A nanobody against a Corynebacterium IrrE N-terminal-like domain

The surface this nanobody covers has an exposed β-strand, a largely hydrophobic helical face beside it, and a neighboring patch where arginines mix with nonpolar side chains. It belongs to an IrrE N-terminal-like domain-containing protein from Corynebacterium, and the sequence shown may be just one domain. All structures and binding outcomes here come from computation, and none has been measured.

Target: MKGFYHHPSRTISLRNNLSERQLRSTLAHELGHAMRGDVPTSGVFAEHIERRADEFAARLLISPIEYRLAESLHDGHIGAIAYELGVTVRLVEVWRDMHDRITA

Starting nanobody: QVQLQESGGGLVQPGGSLRLSCAASGLTSSIIVMGWFRQAPGKEREFVAMISRYRDFTDYADSVKGRFTISRDNGKNTVYLQMDSLKPEDTAVYYCAAVVLSVPSPDVIIATFSWGQGTQVTVSS

Predicted starting complex, target first:
């Protein structure tokens, strides 16, 4: 278990068995839930809530300026970008999806 | 420990404006996010707005987008909520919040909320 968010207390706890990139990304994601007061739920609403938490994490940890530099430096290679930014590949994917409208 | 002090609440007519302030003191270096929540009678506290301390990132509840603006005093631990086009449904106690990180051991990172005492905003026709 990477970490958890306890809604009644609005507390986030993380375990140290994660890489630094995983810790940072997991904390940001769980903070997204904590800000909105998310509770465990299922079905279509669960997907929306998780997407919103992912987008919050990406916006918190990745700046547009830092992303543009990392993308240029690493020629678009997602693993190298994630390493450079200090986040998971998942969060780089989320960041890209949020900004795809510019390129579409 | 982090202490939060809100100010700026009051009574206003629909369509009016108020500006809330929240000053943080104490161990403020551990704050990563500040923001505003509100609570109407019989309801849970709900998110209103947040601003990250170290990045250009703000976020708002859908119900207040375009009407409320969160800002901060650069270099100080004060945040503001400019509330325009107020509606009766905005009536609530508004709480300042700060998300505080602690590292009680090398294996554990904890994030918790620190809360102000709240300031009443009443929008009445």
């Amino acid at each position: 278990m990477k970490g958890f968010y306890h809604h009644p207390s609005r507390t986030i706890s993380l375990r140290n068995n994660l890489s630094e990139r995983q810790l940072r990304s997991t904390l940001a994601h769980e903070l997204g839930h904590a800000m909105r007061g998310d509770v465990p739920t299922s079905g279509v609403f669960a997907e929306h809530i998780e997407r919103r938490a992912d987008e919050f994490a990406a916006r918190l940890l990745i700046s547009p300026i830092e992303y543009r530099l990392a993308e240029s430096l690493h020629d678009g290679h997602i693993g190298a970008i994630a390493y450079e930014l200090g986040v998971t590949v998942r969060l780089v994917e989320v960041w890209r999806d949020m900004h795809d409208r510019i390129t579409a | 420990q982090v202490q939060l002090q809100e100010s700026g609440g009051g009574l206003v007519q629909p369509g009016g404006s108020l500006r809330l302030s929240c000053a943080a003191s104490g161990l403020t270096s551990s704050i990563i996010v500040m923001g505003w929540f509100r609570q109407a009678p019989g309801k849970e506290r709900e998110f209103v707005a947040m601003i990250s301390r170290y990045r250009d990132f703000t976020d708002y509840a859908d119900s207040v987008k375009g009407r409320f603006t969160i800002s901060r005093d650069n270099g100080k631990n004060t945040v503001y909520l400019q509330m325009d086009s107020l509606k009766p449904e905005d009536t609530a106690v508004y709480y300042c919040a700060a998300v505080v990180l602690s590292v009680p051991s090398p294996d554990v990172i904890i994030a918790t909320f620190s809360w102000g005492q709240g300031t009443q905003v009443t929008v009445s026709s």

Residues are numbered sequentially along each chain, not by an antibody scheme. In the starting model, the binder's CDR3 pairs with the target strand at Ile12 and Leu14 and reaches the helix carrying Leu31 and Met35. CDR2 lies over target Phe56, Arg59 and Leu60, with framework residues meeting target Arg10, Met35 and Arg36. Every change is made in the binder, and each mutant is compared with the parent, the best design up to that point.

1. Leu101Asp, in CDR3, is predicted to bind more weakly. The leucine only grazes target Leu27, and the mutant cannot be placed reliably on the target. A charge may be costly beside this nonpolar surface, but there are no dependable contacts to check that against. The parent stays.

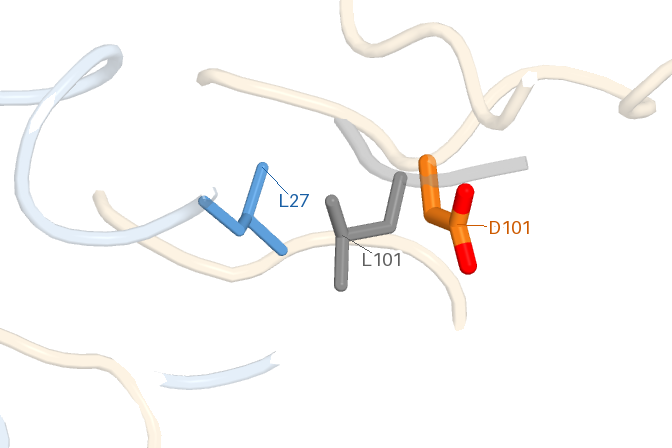
Leu101Asp near target Leu27, with the old side chain in gray, the new one in orange and target residues in blue, as in all the close-ups. Only one of the repeated predictions is pictured each time, with dashes for its possible hydrogen bonds; the text goes by what most predictions agree on, which may be fewer bonds.

2. Met50Trp, in CDR2, ranks lower and is dropped. The flexible methionine rests against target Met35 and Phe56, whereas the mutant yields no trustworthy complex. A rigid double ring may be too large for the space.

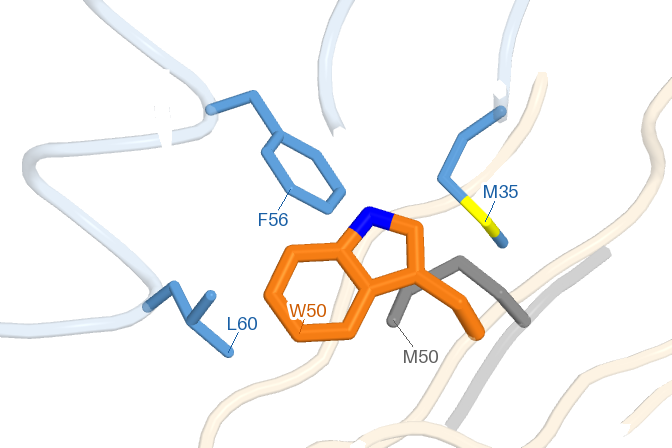
Met50Trp with target Met35, Phe56 and Leu60.

3. Asp107Leu, in CDR3, outperforms the parent in silico and replaces it. Both residues make the same backbone-to-backbone hydrogen bond with target Asn16. The gains lie elsewhere: binder Ile110 now touches target Thr11 and Ser13, and binder Asp59 meets target Phe56. Removing an unpaired charge may help the loop settle, though the new side chain shows no contact that explains the result.

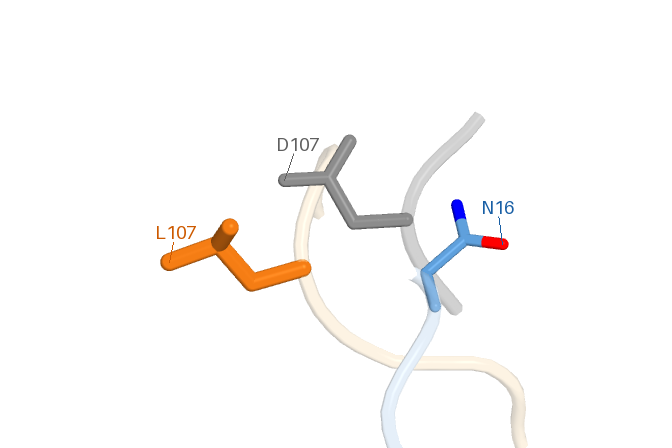
Asp107Leu beside target Asn16.

4. Ile109Val, in CDR3, is computed to be unfavorable and is not kept. Isoleucine pairs its backbone with target Leu14 while its side chain touches Leu14, Asn16 and Leu23. Valine preserves the pairing but reaches only Asn16, and binder Ile110 loses target Thr11. In this parent, the shorter side chain seems to leave the two leucines less well covered.

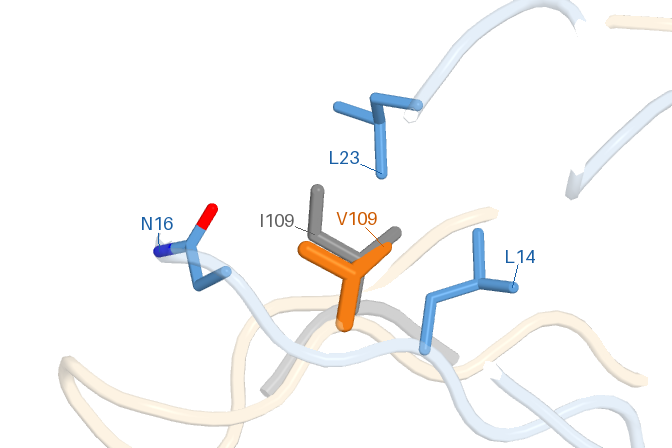
Ile109Val with target Leu14, Asn16 and Leu23.

5. Phe113Trp, in CDR3, underperforms in silico, so phenylalanine remains. Both rings contact target Arg10, Ala34 and Met35, and tryptophan adds a hydrogen bond to the Arg10 backbone. However, binder Pro106 and Leu107 lose their backbone hydrogen bonds to target Asn16. The larger ring may shift the loop, costing more than its new bond earns.

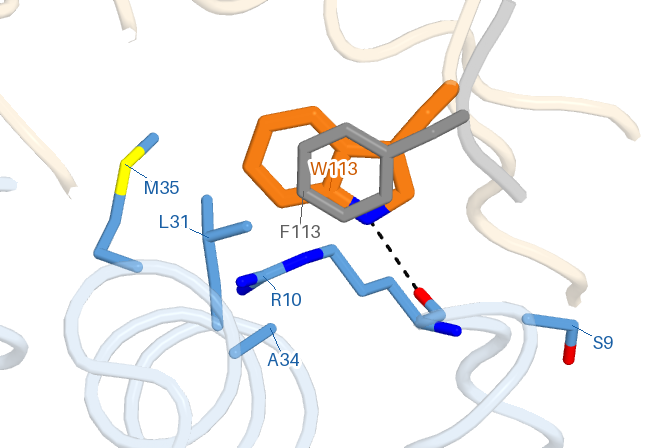
Phe113Trp among target Arg10, Leu31, Ala34 and Met35.

6. Ala111Pro, in CDR3, ranks far lower and is discarded. Alanine both touches target Ile12 and pairs with its backbone. Proline keeps the touch but loses the pairing, as expected of a residue with no amide hydrogen. The strand slips out of register: binder Ile109 now pairs with target Ile12, and binder Leu107 with target Leu14.

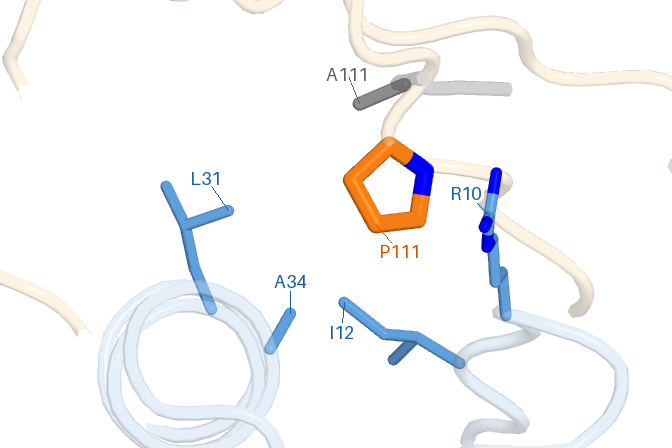
Ala111Pro near target Arg10, Ile12, Leu31 and Ala34, with the old binder laid onto the new pose.

7. Arg55Thr, in CDR2, is predicted to bind more weakly, leaving the parent in place. Arginine forms a salt bridge with target Glu66 and hydrogen bonds to the backbone of Leu60 and Leu61. Threonine merely brushes Leu60, and probably lacks both the reach and the charge this site calls for.

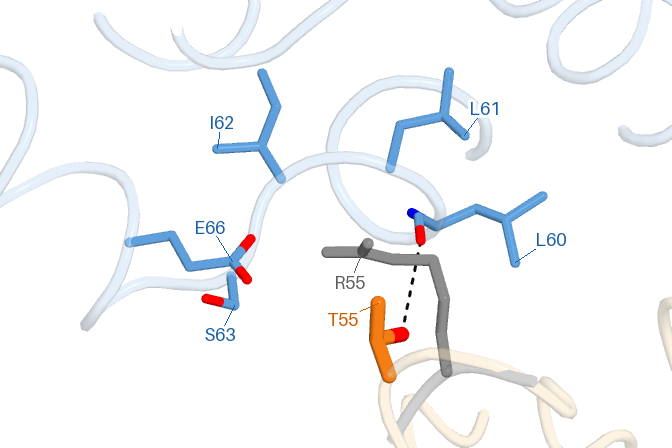
Arg55Thr with target Leu60, Leu61 and Glu66.

8. Val99Trp, in CDR3, is computed to be unfavorable and is set aside. Valine touches target Leu31, and tryptophan extends to Ile12 and Ala34 as well. Despite some other new contacts, binder residues 109, 110 and 111 lose their packing against target Leu14, Thr11 and Ile12, respectively. The ring appears to crowd the paired strand.

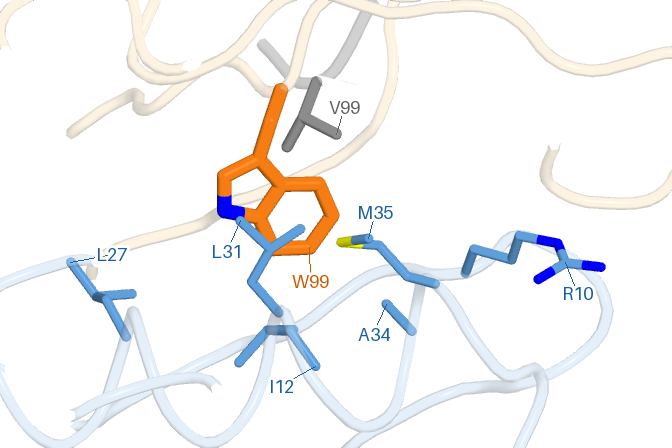
Val99Trp with target Ile12, Leu31, Ala34 and Met35.

9. Ile109Leu ranks lower and is not carried forward. Leucine retains the backbone pairing and side-chain contact with target Leu14 but gives up Asn16 and Leu23, while binder Ile110 loses target Thr11 and Ser13. Since the two residues are isomers, shape is the likely cause: isoleucine branches at the β-carbon, which also suits a strand.

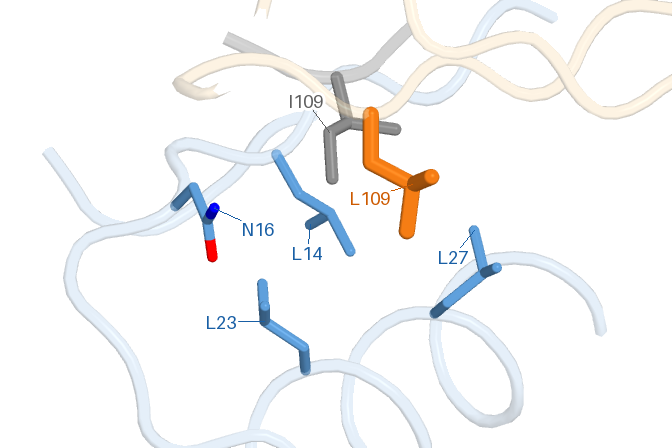
Ile109Leu with target Leu14, Asn16, Leu23 and Leu27.

10. Ala111Tyr is predicted to bind much more weakly, and alanine stays. Tyrosine maintains the backbone pairing with target Ile12 and adds contact with Leu27 and Leu31. Yet binder Leu101 loses target Leu27, and binder Ile109 no longer nestles against Leu14. Alongside the proline result, this suggests that the position needs both a backbone NH and a small side chain.

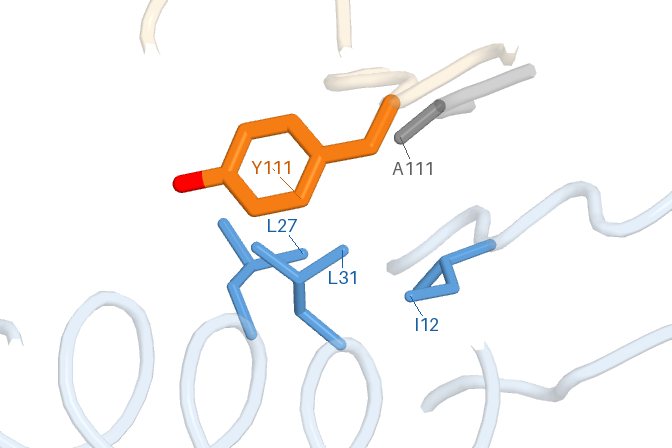
Ala111Tyr with target Ile12, Leu27 and Leu31.

11. Val99Ile is predicted to bind more tightly and becomes the parent, now Asp107Leu + Val99Ile. Isoleucine keeps valine's contact with target Leu31 and also reaches Met35, although binder Phe113 loses Met35 and binder Leu101 loses target Leu27. One extra carbon plausibly fills space on the helical face without the crowding that tryptophan brings.

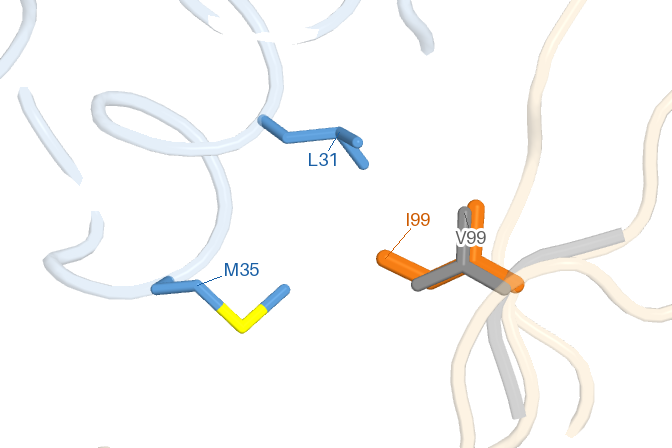
Val99Ile with target Leu31 and Met35.

12. Ile110Gln, in CDR3, underperforms by a wide margin in silico and is dropped. Isoleucine lies across target Thr11 and Ser13. Glutamine hydrogen-bonds to Ser13 but leaves Thr11, and binder Ile32 and Val33 in CDR1 lose their contacts with the target helix around Leu31. Even opposite polar residues, a β-branched hydrophobic side chain may steady the strand better than a flexible amide.

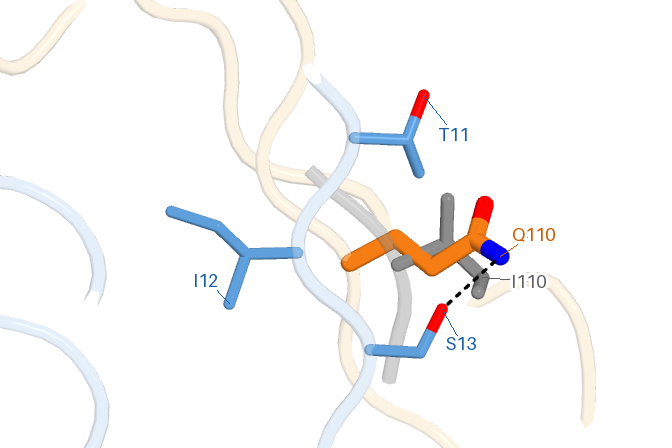
Ile110Gln with target Thr11, Ile12 and Ser13.

13. Asp59Gln, in CDR2, is computed to be strongly unfavorable, so the parent stands. Aspartate forms salt bridges with target Arg36 and Arg59 and touches Phe56. Glutamine still touches Phe56 and Arg59 and hydrogen-bonds to the Phe56 backbone, but the salt bridges are gone, as is the contact of binder Phe47 with target Arg36. A neutral group seems a poor partner for these arginines.

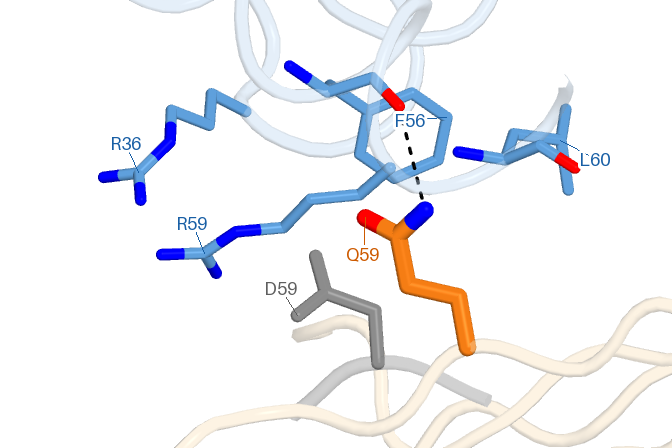
Asp59Gln with target Arg36, Phe56, Arg59 and Leu60.

14. Asp59Asn ranks far lower and is discarded. Asparagine is nearly the same size as the aspartate that bridges target Arg36 and Arg59, yet no reliable binding geometry emerges. With size almost unchanged, the missing negative charge is the likeliest explanation.

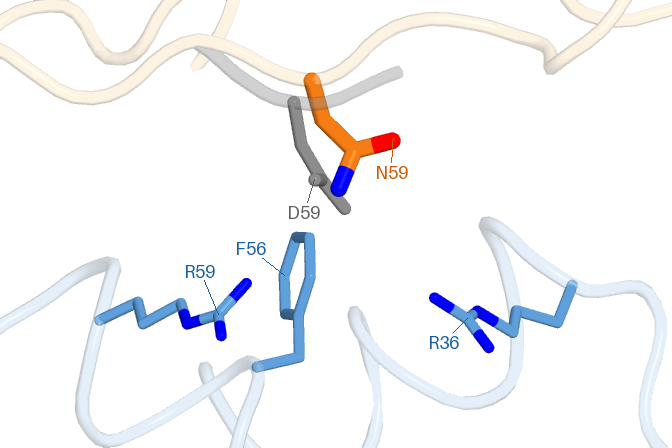
Asp59Asn with target Arg36, Phe56 and Arg59.

15. Val103Pro, in CDR3, is computed to be favorable and joins the parent. Valine only skims target Asn16, and proline has no persistent contact with the target. A backbone hydrogen bond to Asn16 passes from binder Pro106 to Ser105, and binder Ile110 loses target Thr11. These contacts do not explain the gain, though proline may stiffen the loop in a useful shape.

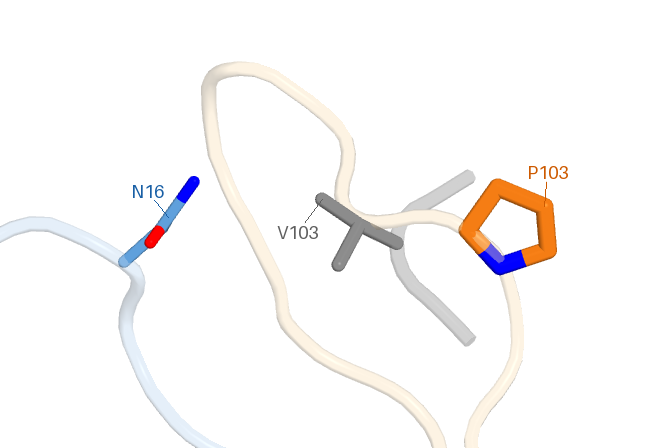
Val103Pro near target Asn16.

16. Asp59Glu underperforms in silico, and aspartate is retained. Glutamate keeps the contact with target Phe56 and the salt bridge to Arg59, but loses the bridge to Arg36. The penalty is milder than for either amide, suggesting that charge matters most and that aspartate's shorter length places it to serve both arginines.

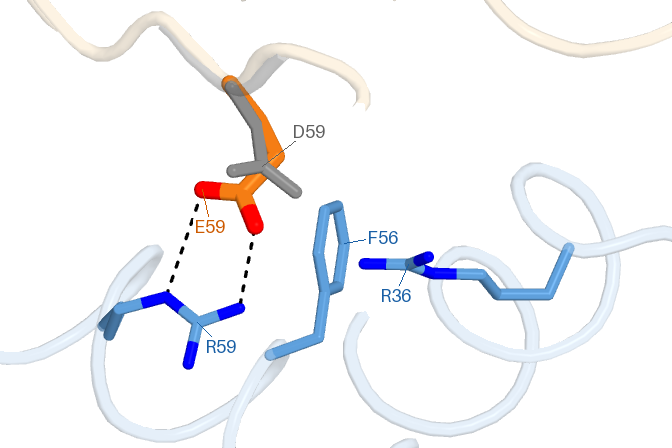
Asp59Glu with target Arg36, Phe56 and Arg59.

17. Ile109Gly is predicted to bind far more weakly and is not kept. It removes the side chain that touches target Leu14, Asn16 and Leu23, and the resulting complex is too uncertain to interpret. Lost hydrophobic contact and a floppier strand could both contribute.

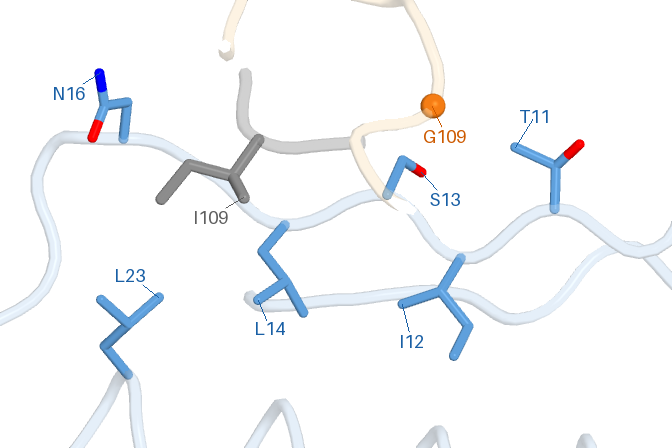
Ile109Gly with target Ile12, Leu14, Asn16 and Leu23, the mutant laid onto the parent's pose.

18. Ile109Val, made again on the current parent, ranks about level with it, and isoleucine stays. This time valine keeps the backbone pairing and touches target Leu14 as well as Asn16, giving up only Leu23. The retained Leu14 contact may explain the difference from mutant 4, so the cost of a change can depend on the rest of the loop.

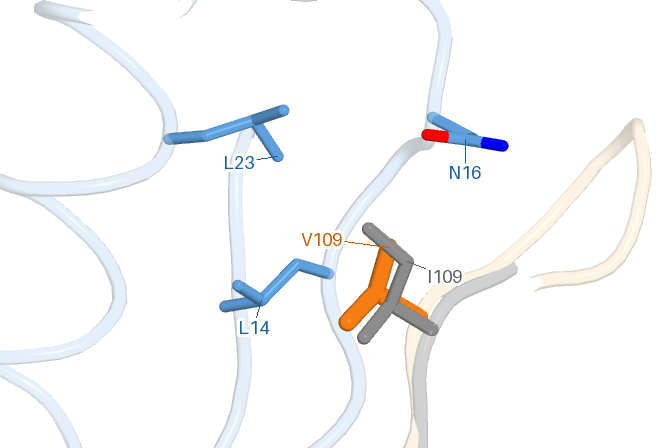
Ile109Val on the current parent, with target Leu14, Asn16 and Leu23.

19. Phe57Trp, in CDR2, ranks much lower and is dropped. Phenylalanine fits against target Phe56, Arg59 and Leu60, whereas tryptophan misses Phe56. Binder Arg55 also loses its hydrogen bond to the target Leu60 backbone, and binder Ile32 and Val33 part from target Leu31. The bulkier ring probably unseats its neighbors.

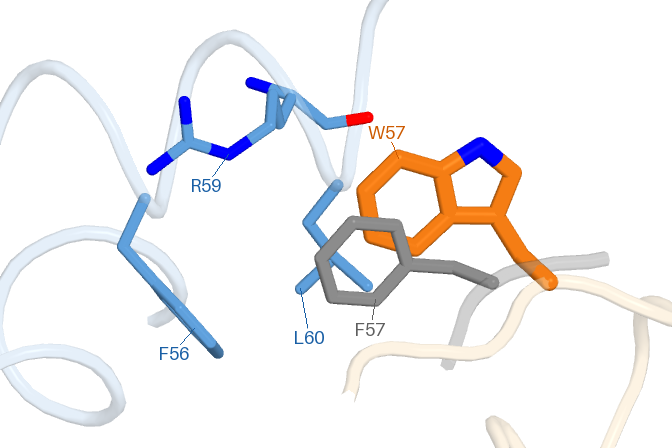
Phe57Trp with target Phe56, Arg59 and Leu60.

The best design overall is mutant 15, carrying Val99Ile + Val103Pro + Asp107Leu, all in CDR3. It ranks far higher than the starting nanobody, and its interface is predicted with confidence.

Final nanobody: QVQLQESGGGLVQPGGSLRLSCAASGLTSSIIVMGWFRQAPGKEREFVAMISRYRDFTDYADSVKGRFTISRDNGKNTVYLQMDSLKPEDTAVYYCAAIVLSPPSPLVIIATFSWGQGTQVTVSS

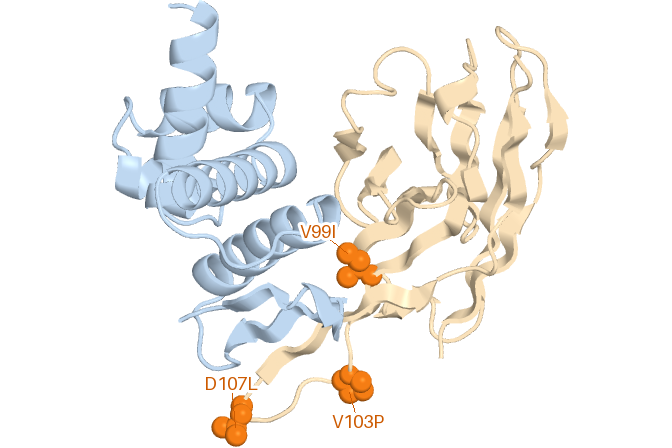
The final complex, with the target in pale blue, the binder in pale orange and side chains that differ from the start as orange spheres.

The predictions favor a binder that pairs its CDR3 backbone with target Ile12, Leu14 and Asn16. Along that stretch, binder position 111 does best as a small residue with a backbone NH, and positions 109 and 110 as β-branched hydrophobic residues: isoleucine at both, with valine sometimes tolerated at 109. In the loop leading into it, they prefer proline at 103 and leucine over aspartate at 107, for reasons the contacts leave open.

On the helical surfaces, they favor moderately sized nonpolar side chains in the binder: Ile99 against target Leu31 and Met35, Met50 against Met35 and Phe56, Phe113 against Arg10 and Ala34, and Phe57 against Phe56, Arg59 and Leu60. The preferred charged anchors are binder Asp59, between target Arg36 and Arg59, and binder Arg55, reaching target Glu66.

The predictions argue against neutralizing either anchor, placing aspartate at binder position 101, or interrupting the paired strand with proline at 111 or glycine at 109. They also disfavor larger aromatic rings at binder positions 50, 57, 99, 111 and 113, even where the ring makes new contacts of its own.